# Substitutions in a minibinder against D-aminoacyl-tRNA deacylase

The target is a bacterial D-aminoacyl-tRNA deacylase: MKALLQRVSKASVSVEEKTVGQIGPGLVILIGSESEDTEEDSQYLADKIIGLRIFSDPEGKFNLSVQDISGEILVVSQFTLLANTRKGRRPSFTSAASPELAESLIEKFIESVRTNGLKVETGQFQQHMLVEIHNDGPVTIPLDSKDRHSPRKHSASK

The starting design is a 93-residue minibinder: GSSSEEEVEYVMSEEEIERIRAEAAAKGKSDFMSLYIALFARAMEIAAENGIVSANDLLIYMDGDTQIFVFIRKSADGKSSLTVRVEIPLDLQ

Computed backbone of the complex, before any changes:
């Protein structure tokens, strides 16, 4: 399971010109589920993301997590971004999860974040969406749940 | 006062898309999310090259098989805006 995080001052998602989710300061998270992903992957990413120190403290250092600032989270599925790309005229992404598995794993991810006391907004699964993002940075972080099997971390001092 | 709006359209070439795909693949990153991340980073560079270093708004959607990123900077008084629209045709082979 892969995620792309963007730090925002605010963001929203609209379907057919109707706002279906919006957040203030926090994170927009694009999630891509793969066919071999499980709920353990969702839980790992949720724990990793809520603890990631990418928000500035009063001295300008990245010492604060989204949880420390009582920030908000907007979750967007890669399938929502790809709704029109399933035609057979381009390279297949054979590692992608089925829509049913992807929906289930995103719901597990959302539940895990909410259990930690954070507001989570989401778009409608498999709907054409317009995502509006007000950048704070930019700070853009890619994450991969397969990293839970690789404990070596030499960049922890960033 | 009068309002002004400027829009720049950039259509990413097949050669540029394939270069980005090949660079990601050379690092063992051939999945969609890796490609998406690389294409998004390039779209941000294009927006900056065309005058948008910090957008007020970023719009993200698909039009057919084309990924669309729209970077928008509005003046503080709301009377002027600059838009950089980056189109990435993903169905090119």
């Amino acid at each position: 399971m892969k995620a792309l995080l963007q730090r925002v001052s605010k963001a929203s998602v609209s379907v057919e010109e109707k706002t279906v989710g919006q957040i203030g300061p926090g994170l927009v998270i694009l999630i891509g589920s793969e066919s071999e992903d499980t709920e353990e992957d969702s839980q790992y990413l949720a724990d990793k993301i809520i603890g990631l120190r990418i928000f500035s403290d009063p001295e300008g250092k990245f010492n604060l997590s989204v949880q420390d600032i009582s920030g908000e989270i907007l979750v967007v599925s890669q399938f929502t971004l790809l709704a029109n790309t399933r035609k057979g005229r381009r390279p297949s992404f054979t590692s992608a999860a089925s829509p049913e598995l992807a929906e289930s794993l995103i719901e597990k991810f959302i539940e895990s974040v909410r259990t930690n006391g954070l507001k989570v907004e989401t778009g409608q699964f498999q709907q054409h969406m317009l995502v509006e993002i007000h950048n704070d940075g930019p700070v853009t972080i890619p994450l991969d749940s397969k990293d839970r099997h690789s404990p070596r971390k030499h960049s922890a001092s960033k | 006062g009068s309002s002004s709006e400027e829009e720049v359209e950039y259509v990413m070439s097949e050669e540029e898309i394939e270069r980005i795909r090949a660079e990601a693949a050379a690092k063992g990153k051939s999945d969609f999310m890796s490609l998406y991340i690389a294409l998004f980073a390039r779209a941000m560079e294009i927006a900056a090259e065309n005058g948008i270093v910090s957008a007020n708004d970023l719009l993200i959607y698909m039009d057919g098989d084309t990924q669309i990123f729209v970077f928008i900077r509005k003046s503080a008084d709301g009377k002027s805006s600059l838009t950089v629209r980056v189109e990435i045709p993903l169905d090119l082979q």

The site has two parts. A target strand pairs with the binder's second strand, with backbone hydrogen bonds joining target Ile133 and Val131 to binder Leu58 and Ile60. Beside it, the binder's second helix covers a largely nonpolar surface that includes target Leu4, Leu81, Leu82, Pro138 and Pro142. Binder Asp31 adds a salt bridge to target Lys2.

All structures and binding effects described here come from computation, not measurement. Each candidate is built on, and compared with, the parent sequence, meaning the best design so far.

## S30D

Binder Ser30, a loop residue with no stable target contact, becomes aspartate. Relative to the parent sequence, S30D is predicted to favor complex formation, and it is carried forward. Asp30 finds no lasting partner either. The binder shifts on the target, but no direct contact explains the gain.

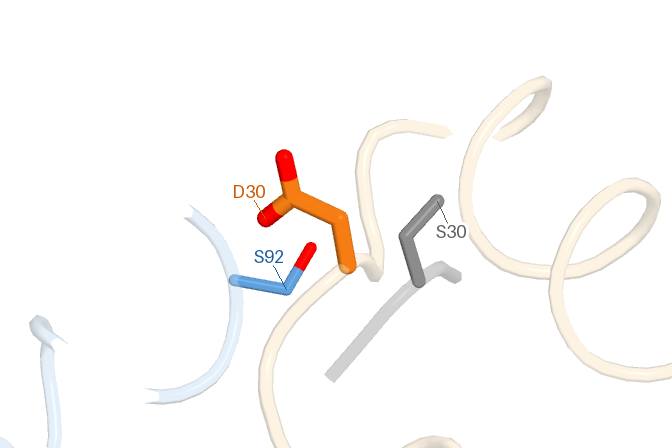
S30D with target Ser92, showing the old side chain in gray, the new one in orange and the target in blue. Only one of the repeated predictions is pictured each time, with dashes for its possible hydrogen bonds; the description keeps to bonds found in a majority of the models.

## R21L and L58F

Binder Arg21, which grazes target Ser92 from the first helix, becomes leucine, while Leu58, which rests against target Ile133, becomes phenylalanine. With both, the design is expected to rank below the parent sequence as a binder.

Leu21 has no regular contact. Phe58 keeps the backbone bond and touches target Gln6, Ile133 and Asn135, but binder Ile37 leaves target Pro142. The ring may be too bulky here, though either substitution could be responsible.

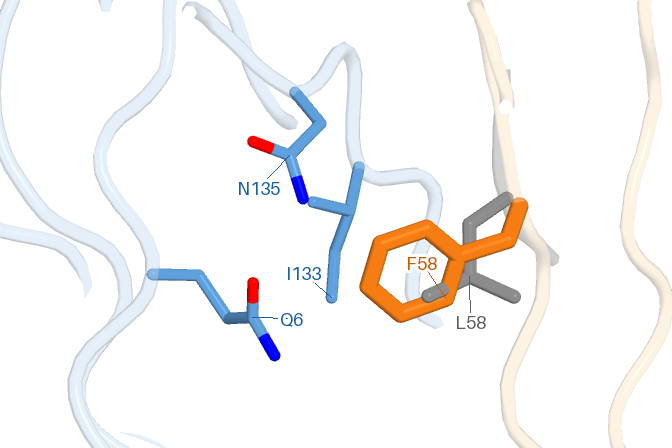
L58F with target Gln6, Ile133 and Asn135.

## L58A

Binder Leu58, which meets target Ile133 through both backbone and side chain, is trimmed to alanine. The predicted effect on binding is unfavorable. The backbone bond survives, but the side-chain packing goes, the binder moves, and its Phe40 loses target Leu4. A methyl group probably reaches too little of the target to support the strand pairing.

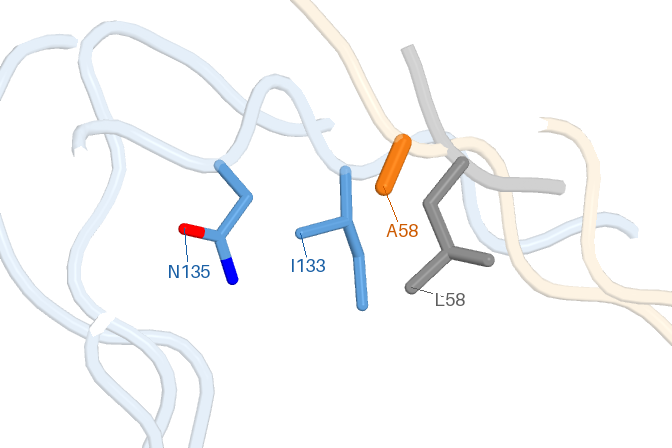
L58A with target Ile133 and Asn135.

## M33S

Binder Met33, on the second helix, lies against target Lys2, Leu30 and Gly32. Once it becomes serine, the binder is expected to grip more loosely than the parent sequence does.

Ser33 only brushes target Lys2, Ala3 and Leu4. In the shifted complex, binder Phe40 and Leu58 also lose their packing against target Leu4 and Ile133. A short polar group likely cannot fill the space that methionine occupies.

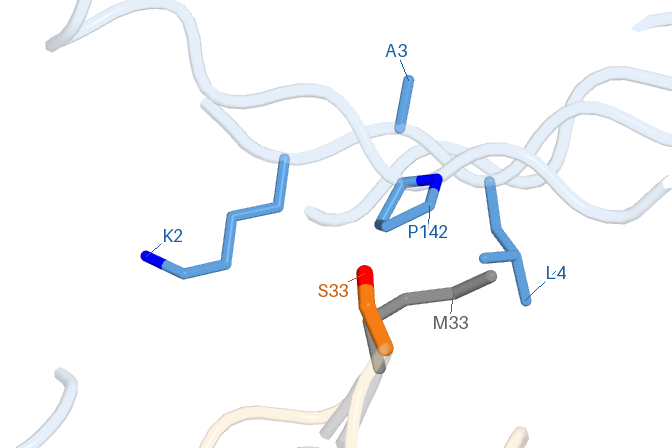
M33S with target Lys2, Ala3, Leu4 and Pro142, the old binder overlaid on the new pose.

## F32M

Next door, binder Phe32 sets its ring against target Gln78, Leu82 and Phe93. Replacing it with methionine is predicted to impair binding. Met32 retains the latter two contacts but loses Gln78, and the backbone bonds from binder Leu58 and Ile60 disappear. In this parent sequence, the ring may help hold the binder where its strand can pair.

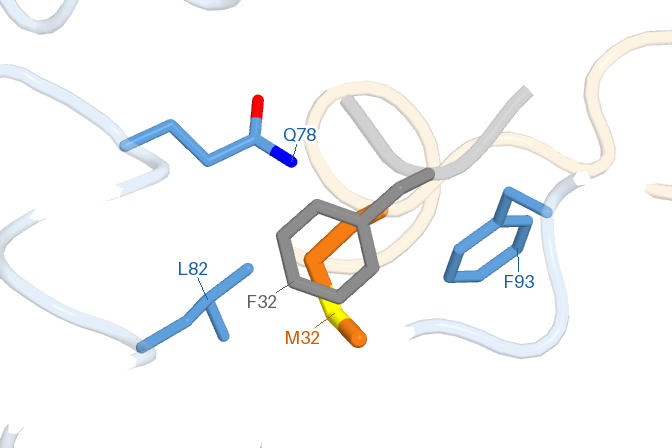
F32M with target Gln78, Leu82 and Phe93.

## D57T

Binder Asp57, on the pairing strand, hydrogen-bonds to target His134 and is changed to threonine. D57T is predicted to favor complex formation by a large margin, and it joins the parent sequence.

Thr57 makes only glancing contact with target residues Glu132 through Asn135, so the contacts do not explain the gain. One possibility is that threonine, whose branched side chain suits strands much better than aspartate does, steadies the binding edge. Removing a negative charge near target Glu132 might also help.

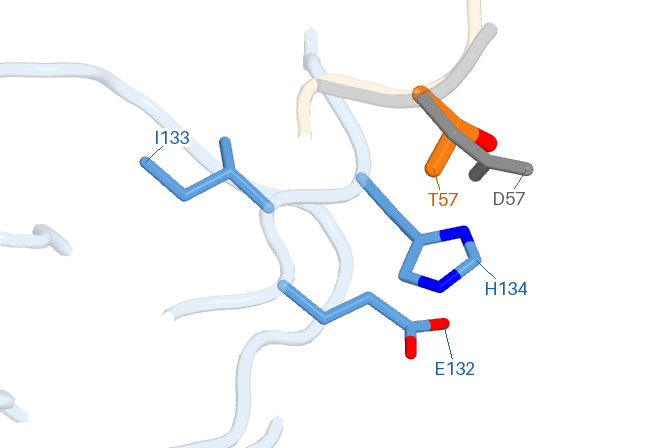
D57T with target Glu132, Ile133 and His134.

## R21L

Binder Arg21, in light contact with target Ser92, now becomes leucine on its own. The candidate ranks below the parent sequence in predicted binding. Leu21 meets target Thr85, and the repositioned second helix gains contacts with target Leu81 and Pro142. However, binder Asp31 loses its salt bridge to target Lys2. The added packing may not repay the cost of rearranging.

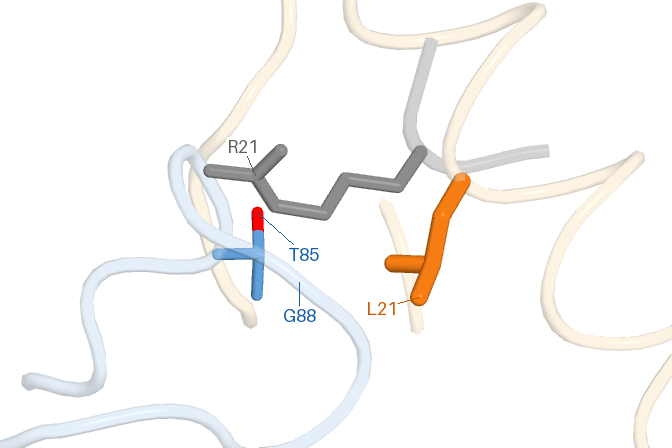
R21L with target Thr85 and Gly88, the old binder overlaid on the new pose.

## L92E

Near the binder's C-terminus, Leu92 skims target Arg89. Changing it to glutamate is computed to be unfavorable for binding. Despite their opposite charges, Glu92 forms no stable pair with that arginine. The binder shifts and again loses the salt bridge to target Lys2. A charge on a flexible tail may be better satisfied by water.

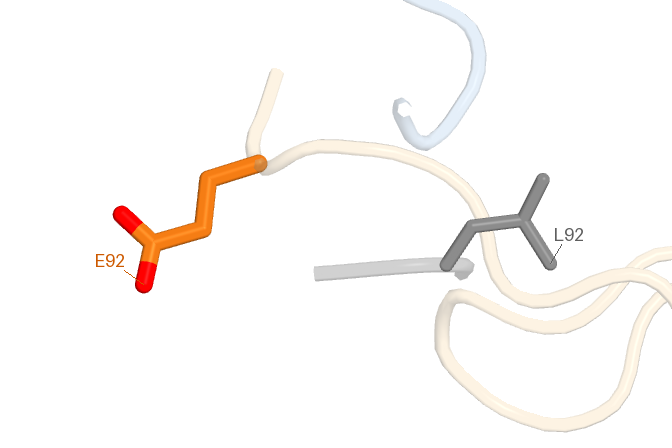
L92E, with no target residue close enough to draw.

## F32Y and N56T

Binder Phe32, against target Gln78, Leu82 and Phe93, becomes tyrosine. Binder Asn56, backbone-bonded to target Asn135, becomes threonine. Once both are made, the modelled grip is looser than that of the parent sequence.

Tyr32 moves to target Thr80, Ala83, Thr85 and Pro91, while Thr56 keeps the backbone bond. These contacts offer no clear cause, and the two effects cannot be separated.

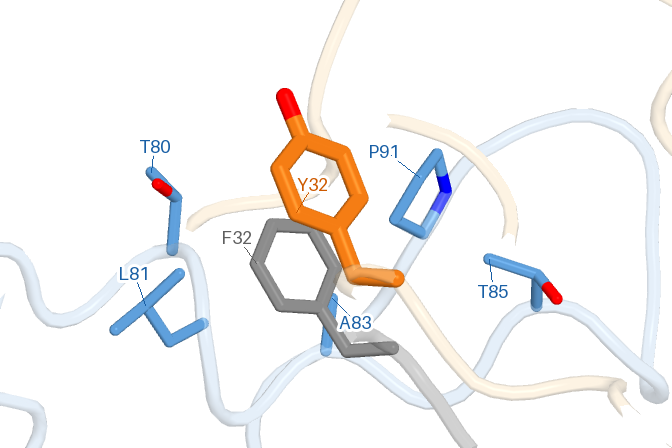
F32Y with target Thr80, Leu81, Ala83, Thr85 and Pro91, the old binder overlaid on the new pose.

## S54V and I60L

On the binder's pairing strand, Ser54, lightly touching target Gly137 and Pro138, becomes valine, and Ile60, backbone-bonded to target Val131, becomes leucine. The pair appears in the model to impair binding.

Val54 has no persistent partner. Leu60 keeps its bond and reaches target Leu30, but the binder shifts and its Phe32 leaves target Gln78. Leucine's weaker preference for strands may contribute, though S54V could also be at fault.

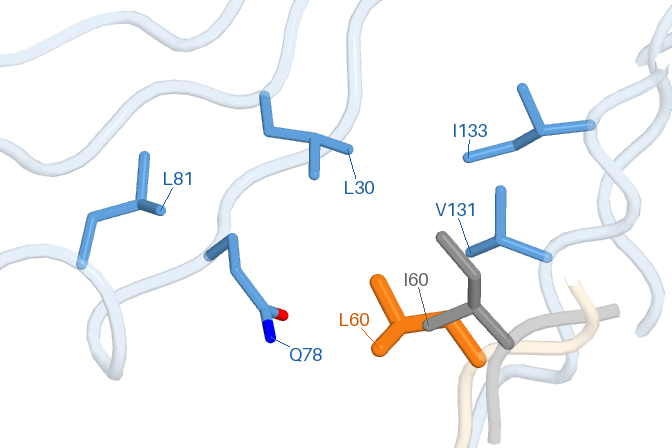
I60L with target Leu30, Gln78, Leu81, Val131 and Ile133.

## I60L and L90W

I60L, opposite target Val131, is now combined with tryptophan in place of binder Leu90, a loop residue that just reaches target Leu82 and Arg89. Relative to the parent sequence, the pair is predicted to disfavor complex formation.

Trp90 spreads over target Thr80, Ala83, Pro91 and Phe93. Binder Leu60 again gains target Leu30, and binder Phe32 again loses target Gln78 as the complex shifts. The repetition casts suspicion on I60L without isolating it.

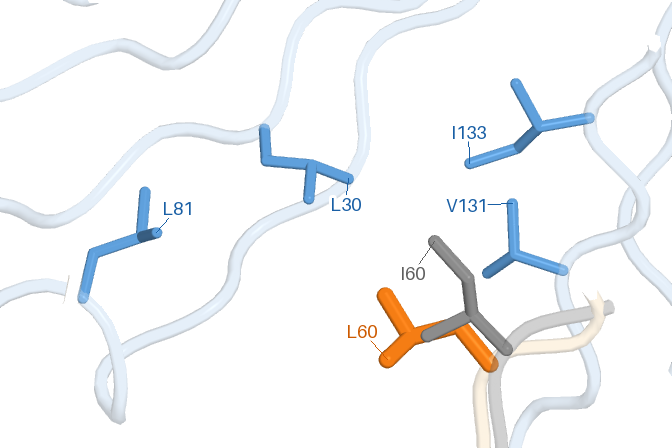
I60L with target Leu30, Leu81, Val131 and Ile133.

## L90E

Binder Leu90, with its faint contacts to target Leu82 and Arg89, becomes glutamate. With L90E, the design is expected to rank far below the parent sequence as a binder. Glu90 holds no target residue, and the binder adopts a different pose altogether. A charge may be poorly tolerated beside this partly nonpolar patch, even though the leucine seems only lightly engaged.

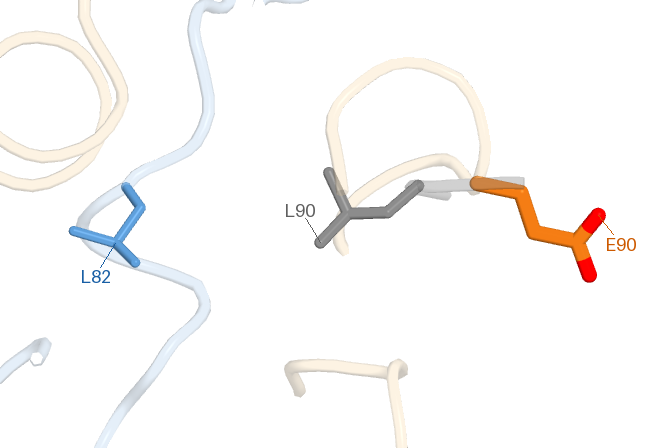
L90E with target Leu82.

## L58Q and E87D

Binder Leu58, nestled against target Ile133, becomes glutamine. Glu87, on the binder's fourth strand and without a stable target contact, becomes aspartate. The predicted effect on binding is favorable, and both substitutions are carried forward.

Gln58 preserves the backbone bond and adds a hydrogen bond to target Gln6, while Asp87 stays unengaged. The binder resettles, bringing its Arg21 and Asp30 to target Thr85 and its Phe32 to target Ala83. The salt bridge to target Lys2 goes, so it seems dispensable. Glutamine's polar tip is a plausible source of the gain, but E87D may contribute.

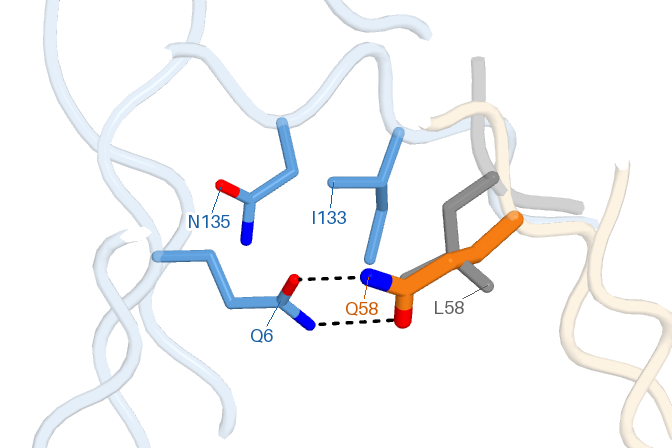
L58Q with target Gln6, Ile133 and Asn135.

## F32H and F40Y

Binder Phe32, now against target Thr80, Ala83, Thr85 and Pro91, becomes histidine. Binder Phe40, against target Pro138, becomes tyrosine. With these in place, the binder is predicted to hold the target more loosely than the parent sequence does.

His32 touches target Leu81 and Thr85, Tyr40 stays on target Pro138, and binder Asp91 loses target Ser92. The smaller, more polar histidine may cover the patch less well, although F40Y cannot be cleared.

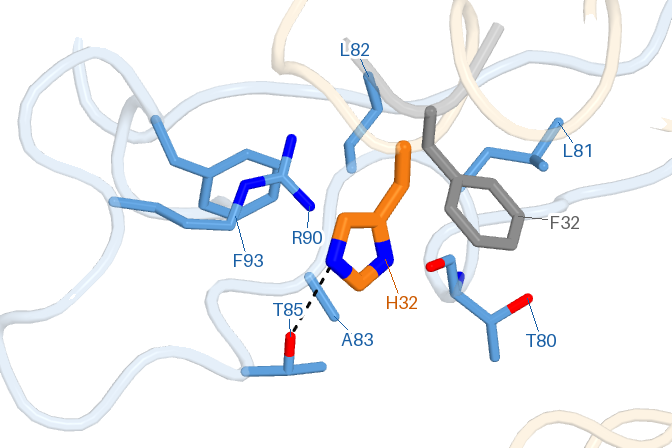
F32H with target Thr80, Leu81, Leu82, Ala83, Thr85, Arg90 and Phe93.

## F32M and M44A

Binder Phe32, on that same patch, becomes methionine, while Met44, which leans on target Pro138, becomes alanine. Together they appear to have little effect on computed binding, and the parent sequence stays.

Met32 contacts target Thr80, Leu81, Ala83 and Pro91 and forms a backbone bond with Ala83. Ala44 loses touch with the target, while binder Asp31 regains target Lys2. Methionine may suit this pose better than the earlier one, or gains and losses may cancel.

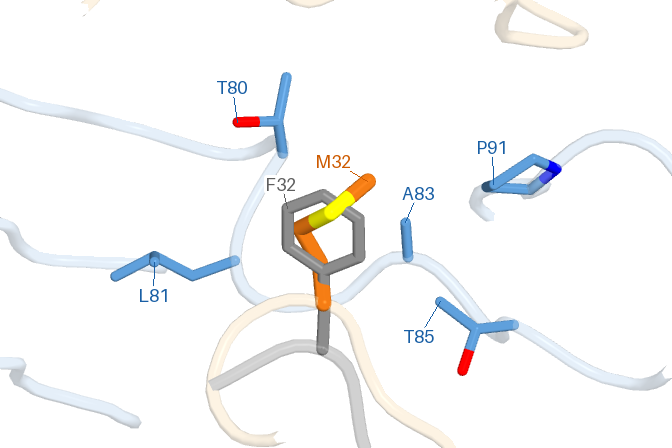
F32M with target Thr80, Leu81, Ala83, Thr85 and Pro91.

## I60L and Q67E

Binder Ile60, bonded to target Val131 and now touching Ile133, becomes leucine. Gln67, which hydrogen-bonds to target Thr80 from the binder's third strand, becomes glutamate. The pair is predicted to disfavor complex formation relative to the parent sequence.

Leu60 keeps both contacts, and Glu67 switches to target Gln78. Binder Glu14 gains a salt bridge to target Arg89, while binder Asp91 leaves target Ser92. Placing a charge in the interface could be costly, as could losing the strand-friendly isoleucine.

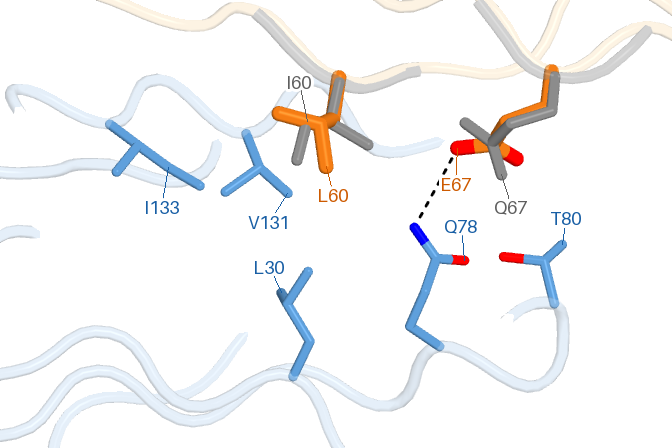
I60L and Q67E with target Leu30, Gln78, Thr80, Val131 and Ile133.

## F32Y

Binder Phe32, against target Thr80, Ala83, Thr85 and Pro91, becomes tyrosine with no other change. The candidate ranks alongside the parent sequence in predicted binding and is not adopted. Tyr32 trades target Thr85 for Leu81 and keeps the rest, suggesting that the ring does the work and the hydroxyl adds little in this pose.

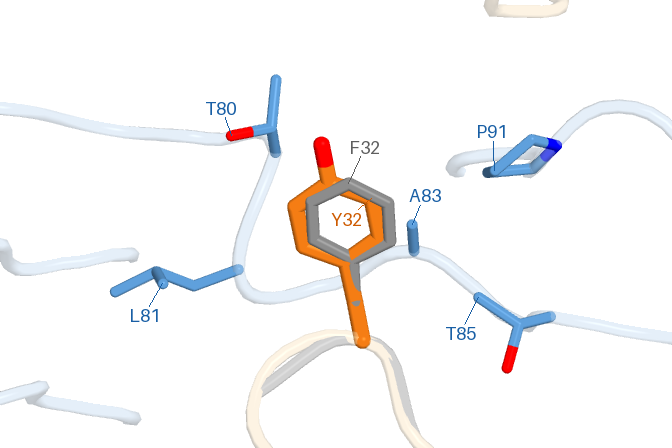
F32Y with target Thr80, Leu81, Ala83, Thr85 and Pro91.

## S30D, D57T, L58Q and E87D together

The best design overall carries these four substitutions: GSSSEEEVEYVMSEEEIERIRAEAAAKGKDDFMSLYIALFARAMEIAAENGIVSANTQLIYMDGDTQIFVFIRKSADGKSSLTVRVDIPLDLQ

It is predicted to bind far better than the starting design, and its interface is modelled with confidence.

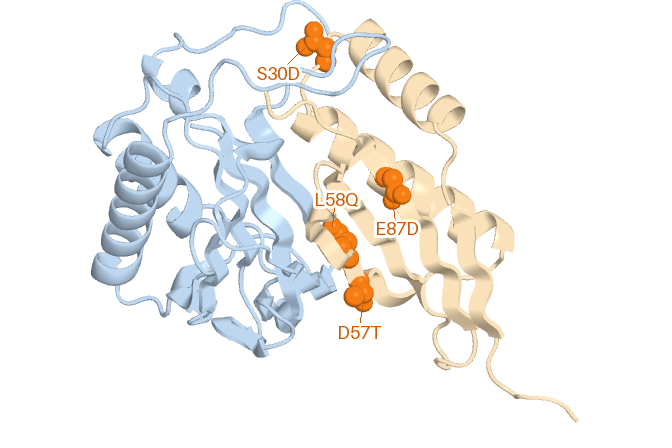
The final complex, with the target in pale blue, the binder in pale orange and the changed side chains as orange spheres.

## What this target wants

The predictions favor a binder strand whose positions 56, 58 and 60 pair with the backbone of target Asn135, Ile133 and Val131. Threonine at 57, which hydrogen-bonds to target His134 in the final model, gives the clearest gain. Glutamine at 58 reaches target Gln6 and is favored together with Asp87. Isoleucine is the safer choice at 60, since every candidate with leucine there falls behind, though always with a second substitution.

On the binder's second helix, they favor a long nonpolar side chain at 33 and phenylalanine at 32, where tyrosine and perhaps methionine are tolerated in the final pose. Binder Tyr36, Ile37, Phe40 and Met44 complete that face. Around it, aspartate is preferred at 30 and arginine at 21, both ending up beside target Thr85.

The predictions argue against shrinking binder positions 33 or 58, and against glutamate at 92 and especially 90, where leucines finally rest against target Phe93. Extra contacts alone are a poor guide, since several candidates gain them and still lose in predicted binding.